Scientist: The target is a recombinase family protein from Enterococcus: MKYGYVRVSTRSQFEKETYLKQIEILKAEGVLEDNIFIENVSGKNTKDRPVFNNLIEILKENDTLIVTKLDRLARNTADALKIAELLTSKNITLNILNMGILDNKPSGKLMFTMFSAFAEFERNLIAERMLEGREYKRQNDLD

The starting nanobody, numbered sequentially, is: QVQLQESGGGLVQPGGSLRLSCAASGTYSDFFNAGWYRQAPGKERELVASILVYDKTKYAESVEGRFTISRDNVKNTLYLQMNSLKPEDTAMYYCRDRNFGSWGQGTQVTVSS

In silico complex, binder last:
């Protein structure tokens, strides 16, 4: 069974257009409307992602979870990798349409390797920015 | 957990109107992705109307122009206004919060003279 997950904010017209495109893309991939799960980040009690958590509980072996982009699934590559590892442990396929399919096949294992490398790169960039920020403040404080 | 309760069903003559209500309780329900379904005797449950974010609505061809889905986010209630009712509309009507897979108990609508 194919499932879709979408995140949206009702506070932005840009997010409205992005949302509508996500729905169209998911339907074109064969996701039934009843199987599209929509998280409203502007709603009450949504910081813990209750819609996503319920979807994870529903997914069964041989199901496919489809998202249009990585940032619709997770804030960063490391979090996305954790989700992908959870899903593959249950024999559930994760299809990130702009990046690729993560599953237990050889091509899916390649995607896991690539995601691990991206996650490490992101961590290193964040650490670099933090060191640059501390250096800038330290120099300003010595003045 | 989301708990749903339908109301507003009943017996009505052809051409009449009914307004169905669905109240949600629980931590997370807001009817952000919701619909009304119906099941006539001997038939499969079918979608009647859906409402999504930004109030985007969709209707079954058999009810378009006669039924209107809406929601009240303050009361946390989903509605179905049914006008120009026909005997073919006789069914048990269910609301659903699609994000949580929850169904209500249903409310019977019977259209007969």
């Amino acid at each position: 069974m194919k499932y879709g997950y979408v995140r949206v904010s009702t506070r932005s017209q840009f997010e409205k257009e992005t949302y509508l495109k996500q729905i169209e893309i998911l339907k074109a991939e064969g996701v039934l409307e009843d199987n599209i799960f929509i998280e409203n980040v502007s709603g009450k009690n949504t910081k813990d992602r209750p819609v996503f958590n319920n979807l994870i509980e529903i997914l069964k072996e041989n199901d496919t979870l489809i998202v249009t982009k990585l940032d619709r699934l997770a804030r960063n590559t490391a979090d996305a990798l954790k989700i992908a590892e959870l899903l593959t442990s249950k024999n559930i396929t994760l299809n990130i349409l702009n990046m690729g399919i993560l599953d237990n096949k050889p091509s899916g294992k390649l995607m896991f390797t690539m995601f691990s490398a991206f996650a490490e790169f992101e961590r290193n960039l964040i650490a670099e920015r933090m060191l640059e920020g501390r250096e800038y403040k330290r120099q300003n404080d010595l003045d | 957990q989301v708990q749903l309760q339908e109301s507003g069903g009943g017996l009505v003559q052809p051409g009449g109107s009914l307004r169905l209500s669905c109240a949600a309780s629980g931590t997370y329900s807001d009817f952000f992705n919701a619909g009304w379904y119906r099941q006539a005797p001997g038939k499969e449950r079918e979608l009647v109307a859906s409402i999504l974010v930004y109030d985007k609505t969709k209707y079954a061809e058999s009810v378009e122009g006669r039924f209107t889905i809406s929601r009240d986010n303050v009361k946390n209630t989903l509605y179905l206004q049914m006008n120009s009712l026909k005997p073919e509309d006789t069914a048990m009507y269910y609301c659903r919060d699609r994000n949580f897979g929850s169904w209500g108990q249903g409310t019977q609508v019977t259209v007969s003279s």

Colleague: All the structures and binding effects here are computed predictions, not measurements.

Scientist: Is Y to F at position 28 of the binder worth pursuing?

Colleague: Not for binding, which is predicted to stay about the same. Either ring at this CDR1 position rests against the target's N45 and P50, so the hydroxyl seems dispensable. The starting design remains the parent.

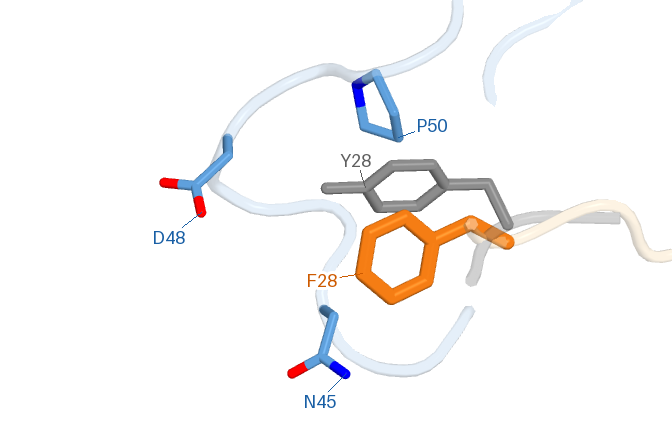
Y to F at position 28 near target N45, D48 and P50, with the old side chain gray, the new one orange and target residues blue. The close-ups each come from a single predicted structure, whose polar contacts are dashed; only those that persist from model to model count as bonds in the text.

Scientist: Is binding impaired by D to I at position 30 together with R to K at position 96?

Colleague: Yes, it's predicted to be impaired. In the parent, D30 in CDR1 only grazes the target's N40, and R96 in CDR3 grazes its D34. The variant has no reliable pose, and those marginal contacts don't explain the loss.

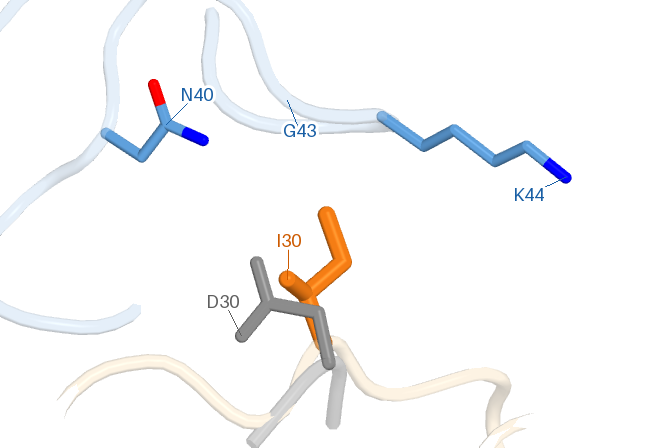
D to I at position 30, laid onto the parent's pose, near target N40, G43 and K44.

Scientist: How would D to S at position 30 with Y to N at position 54 change the interaction?

Colleague: They're expected to weaken it. Y54 in CDR2 lies against the target's V8, T10, K16 and Y19 and hydrogen-bonds to the backbone of S9 and K16. Asparagine could cover less of that surface, but the variant's placement is uncertain, and the change at 30 may also matter.

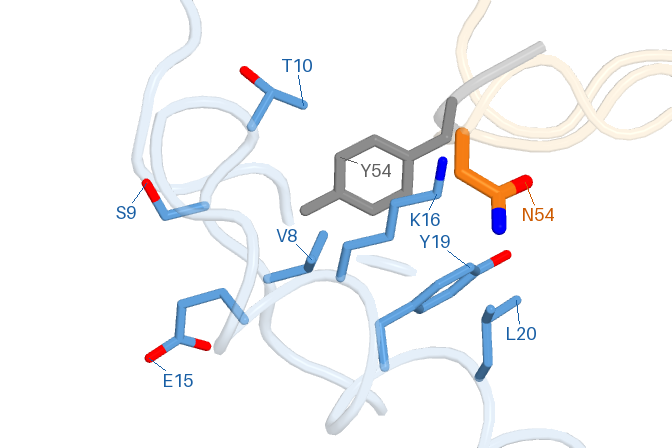
Y to N at position 54, laid onto the parent's pose, near target V8, T10, K16 and Y19.

Scientist: Is N to V at position 99 worth pursuing?

Colleague: No, predicted binding is far worse. N99 in CDR3 hydrogen-bonds to the backbone of the target's I38, touches V51, and bonds to N54 through its own backbone. No dependable pose emerges with valine, perhaps because its side chain cannot hydrogen-bond to the target's strand.

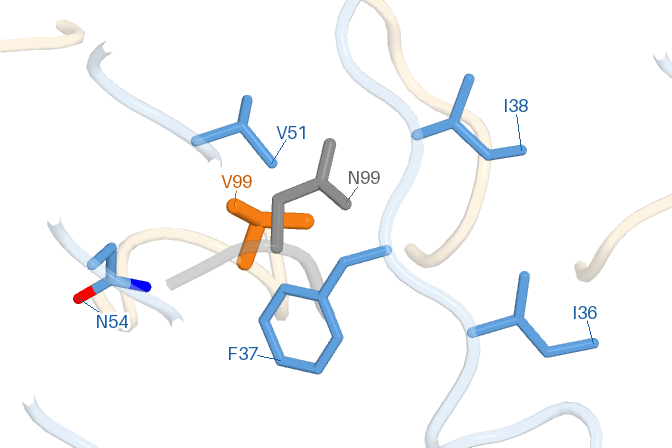
N to V at position 99 near target I38, V51 and N54.

Scientist: Does binding suffer with S to R at position 50 and N to P at position 99?

Colleague: Yes, severely in the prediction, which gives no clear pose. S50 in CDR2 only brushes the target's E33, and arginine could crowd it. Proline lacks both N99's side-chain amide and its backbone NH. That fits the valine result, though this trial can't apportion blame.

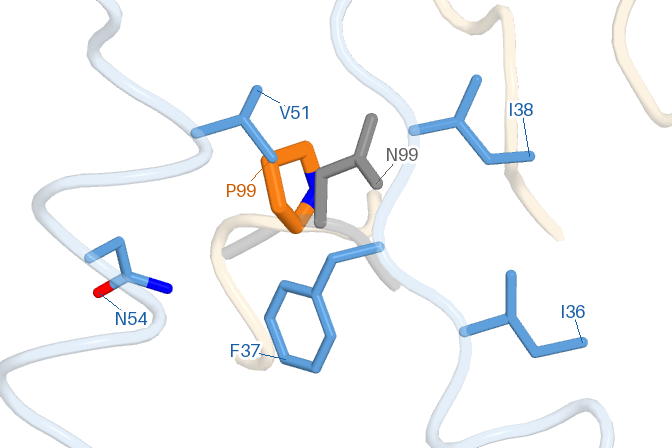
N to P at position 99, laid onto the parent's pose, near target I38, V51 and N54.

Scientist: What would Y to S at position 54 do on its own?

Colleague: It likely wouldn't change predicted binding, but the nanobody shifts. S54 leaves the tyrosine's patch and hydrogen-bonds to the target's E33. Binder Y28 trades the target's N45 for N40, F32 trades N40 for Y19, V53 gains I23, and N33 loses its packing on I38. The new contacts may offset the missing ring. We keep the parent.

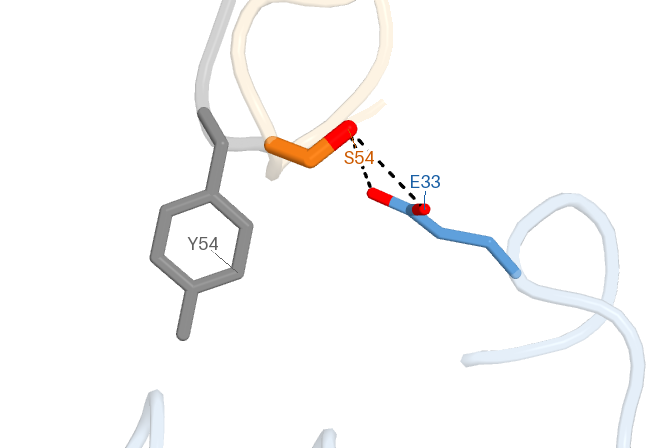
Y to S at position 54 near target E33, with the old binder laid onto the new pose.

Scientist: Is R to K at position 98 a substitution to pursue?

Colleague: No, it's predicted to bind worse. R98 in CDR3 forms salt bridges with the target's E33 and D34, while the lysine variant can't be placed with confidence. The charge is unchanged, so arginine's broad guanidinium group probably spans the acidic pair better.

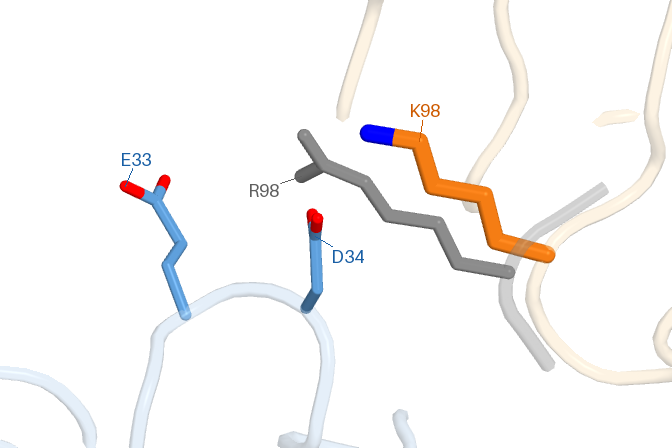
R to K at position 98 near target E33 and D34.

Scientist: Is binding impaired by N to D at position 33 plus Y to W at position 54?

Colleague: Yes, computed binding drops and the pose is uncertain. N33 in CDR1 hydrogen-bonds to the backbone of the target's I36 and lies against I38. Aspartate loses the amide donor and brings negative charge near an acidic loop, while tryptophan may be too bulky for Y54's site. Either could be responsible.

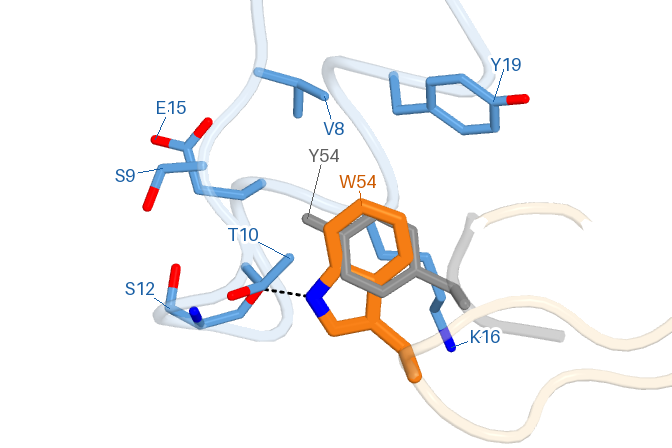
Y to W at position 54 near target V8, T10, K16 and Y19.

Scientist: How would G to E at position 101 affect the interaction?

Colleague: It's predicted to weaken it. This CDR3 glycine makes only a glancing contact with the target's N54, and the variant has no trustworthy pose. The contacts offer no explanation, though the loop may need glycine's flexibility.

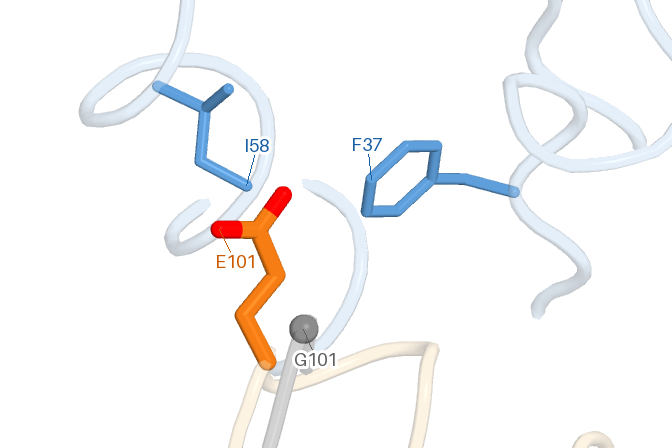
G to E at position 101 near target F37 and I58.

Scientist: Is K to V at position 56 worth pursuing?

Colleague: Yes, it's predicted to bind better. Lysine at this CDR2 position hardly reaches the target's L20, whereas valine packs against it. Binder L52 also gains contact with the target's Y19, though F32 loses T10. A compact nonpolar side chain plausibly suits this helix face better than a charged one. This becomes the parent.

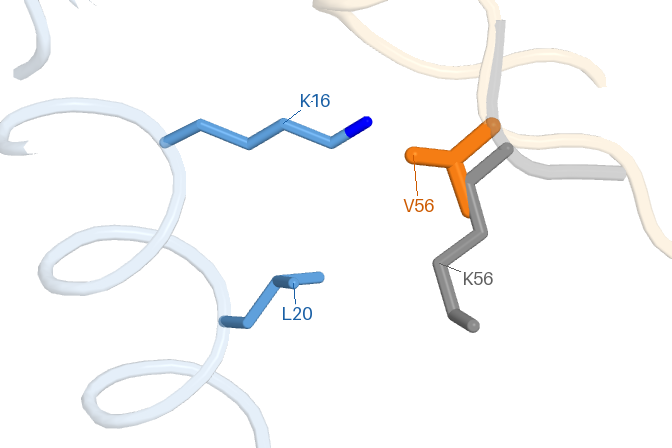
K to V at position 56 near target K16 and L20.

Scientist: Do F to V at position 32 and L to T at position 52 impair binding?

Colleague: Not at all; predicted binding is enhanced. In CDR1, F32 rests on the target's N40, while V32 only skims N40 and I38. In CDR2, T52 keeps leucine's contact with the target's I38 and replaces packing on Y19 with a hydrogen bond. Binder Y54 also gains a bond to the backbone of the target's E15. Threonine's mix of methyl and hydroxyl looks apt, but neither substitution is tested alone. Both carry forward.

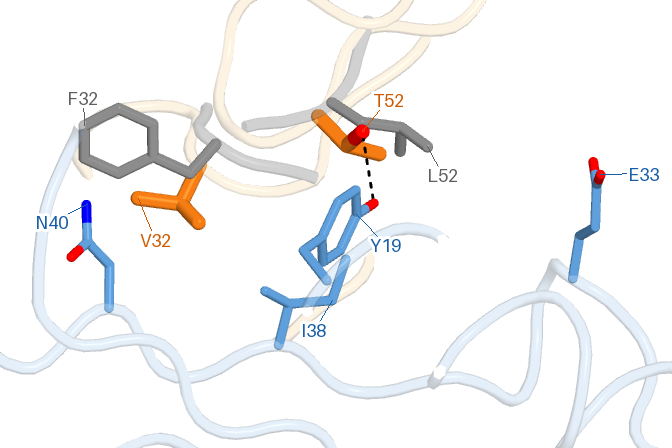
L to T at position 52 and F to V at position 32 near target Y19, I38 and N40.

Scientist: How would T to N at position 52 change things?

Colleague: It would greatly weaken the modelled interaction. Asparagine still touches the target's Y19 but loses the hydrogen bond and the contact with I38, and binder V56 comes off L20. Leucine and threonine both offer I38 a nonpolar surface, which may be what asparagine lacks.

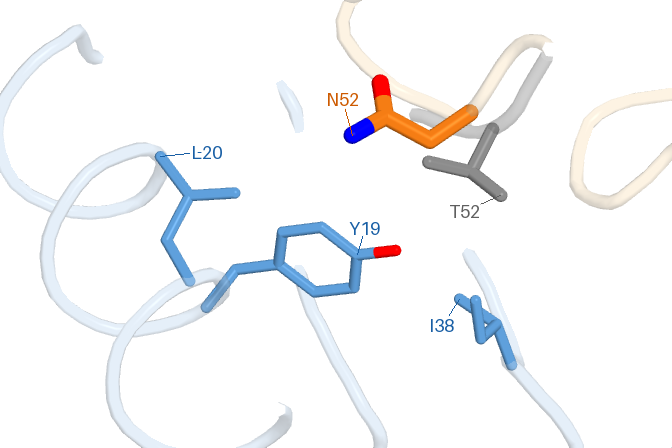
T to N at position 52 near target Y19, L20 and I38.

Scientist: Is N to R at position 33 with V to L at position 56 worth pursuing?

Colleague: No, the pair is predicted to bind far worse. R33 keeps the contacts with the target's I36 and I38, and adds a salt bridge and backbone hydrogen bond with D34. However, framework Y37 loses its hydrogen bond to D34, binder T52 loses I38, and L56 sits on the target's Y19 instead of L20. The larger side chains may disturb their neighbors, so an added salt bridge guarantees nothing.

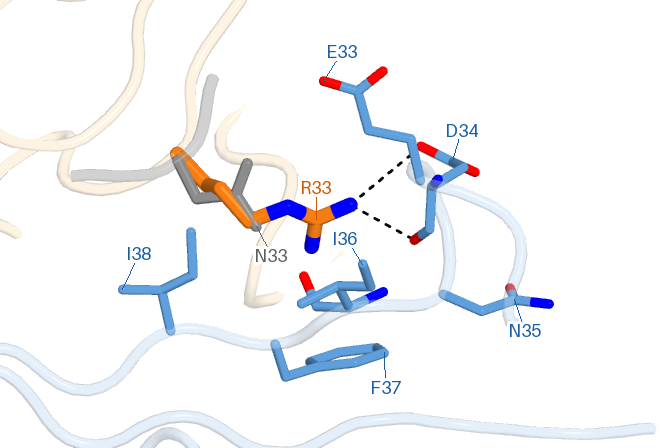
N to R at position 33 near target D34, I36 and I38.

Scientist: Is binding impaired by S to A at position 29 and Y to F at position 54?

Colleague: No, it's predicted to improve. Position 29 in CDR1 has no lasting target contact either way. F54 gives up the hydrogen bond to the target's E15 backbone, keeps packing on T10, E15, K16 and Y19, and adds V8. Binder V56 also gains Y19. A ring without the hydroxyl may seat more snugly, though alanine could help indirectly. The parent takes both substitutions.

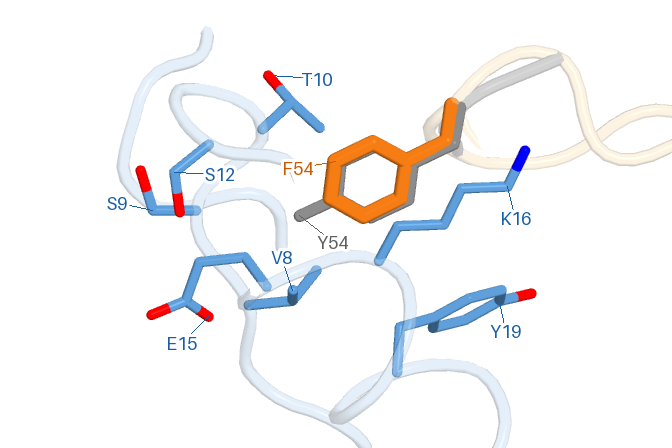
Y to F at position 54 near target V8, T10, E15, K16 and Y19.

Scientist: How would A to M at position 34 with K to N at position 58 change the interaction?

Colleague: They're expected to leave it about the same, so the parent stays. Binder position 34, in CDR1, makes no steady contact before or after. K58 in CDR2 forms a salt bridge with the target's E33 but sits near its positive K27, while asparagine scarcely touches either. Losing attraction and repulsion together may cancel out. Binder V53 also loses contact with the target's I38.

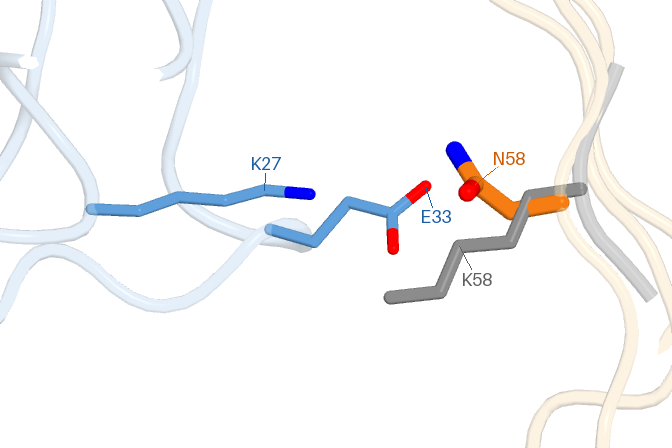
K to N at position 58 near target K27 and E33.

Scientist: Is it worth pursuing F to Y at position 54 with V to K at position 56?

Colleague: No, predicted binding is far worse. Y54 hydrogen-bonds to the target's S9 and K16 backbone but loses V8. K56 touches L20 but loses Y19, and binder T27 and Y28 both let go of the target's N45. This fits a preference for nonpolar side chains here, though only valine's advantage over lysine has been shown separately.

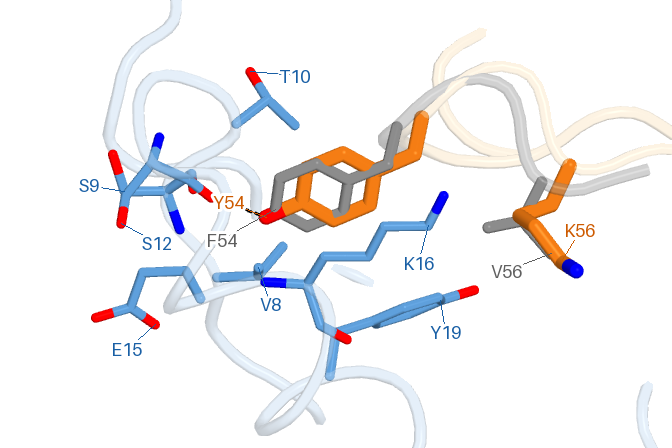
F to Y at position 54 and V to K at position 56, with target V8, S9, K16 and Y19.

Scientist: Is binding impaired by R to Y at position 96?

Colleague: Yes, according to the prediction. In the current parent, R96 forms a salt bridge with the target's D34, while tyrosine makes no steady contact. Binder T27 and Y28 lose the target's N45, and V53 loses T10. F54 gains the target's R11, but binder R71 also approaches that like charge. The lost salt bridge plausibly helps hold the pose.

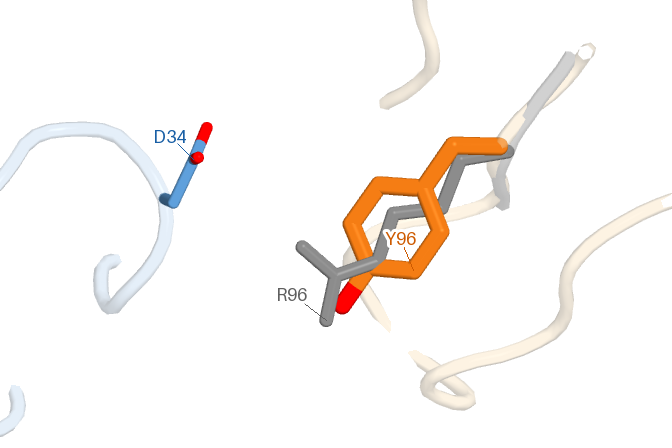
R to Y at position 96 near target D34.

Scientist: What would A to M at position 34 do alone?

Colleague: It likely wouldn't change predicted binding. Neither side chain steadily touches the target, and the parent stays. This suggests that the earlier asparagine at 58 is roughly neutral too.

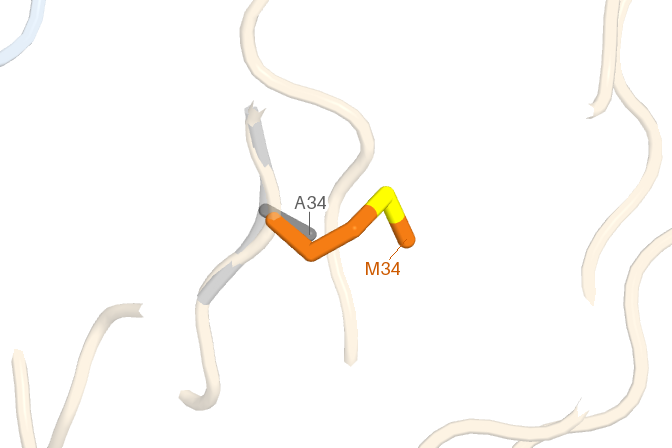
A to M at position 34, with no target residue close enough to be drawn.

Scientist: Which design comes out best?

Colleague: The one carrying S to A at position 29, F to V at 32, L to T at 52, Y to F at 54 and K to V at 56. It's predicted to bind far better than the start, with a confidently modelled interface.

Its sequence is: QVQLQESGGGLVQPGGSLRLSCAASGTYADFVNAGWYRQAPGKERELVASITVFDVTKYAESVEGRFTISRDNVKNTLYLQMNSLKPEDTAMYYCRDRNFGSWGQGTQVTVSS

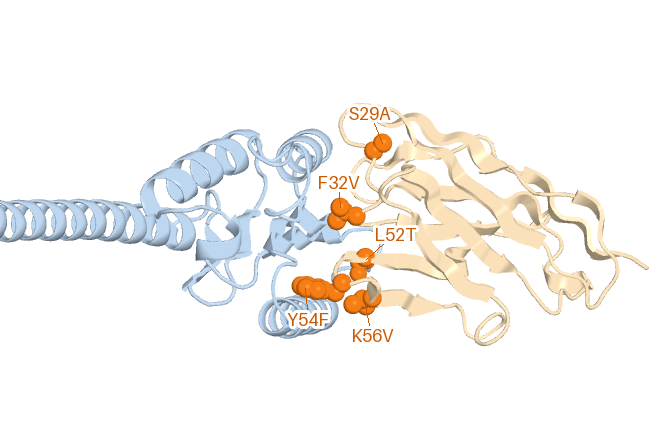
The whole final complex, with the target pale blue, the binder pale orange and side chains that differ from the start as orange spheres.

Scientist: So what does this target want from a binder?

Colleague: The predictions favor a largely nonpolar CDR2 against the target's V8, T10, Y19 and L20, with V53, a phenyl ring at 54 and compact valine at 56. Threonine at 52 both packs on the target's I38 and hydrogen-bonds to Y19. Binder N33 and N99 supply amides for the backbone of the target's I36 and I38. The acidic E33 and D34 favor arginine at binder position 98, with R96 and Y37 also holding D34. Aromatic rings at 28 and 100 cover the target's P50, while binder positions 34 and 58 appear tolerant.

The predictions argue against replacing N99 or either of those arginines, and against asparagine at 52, lysine at 56 or glutamate at 101. Changes at 30 and 33 and arginine at 50 also call for caution, though they fare poorly only in paired substitutions and are never tested alone.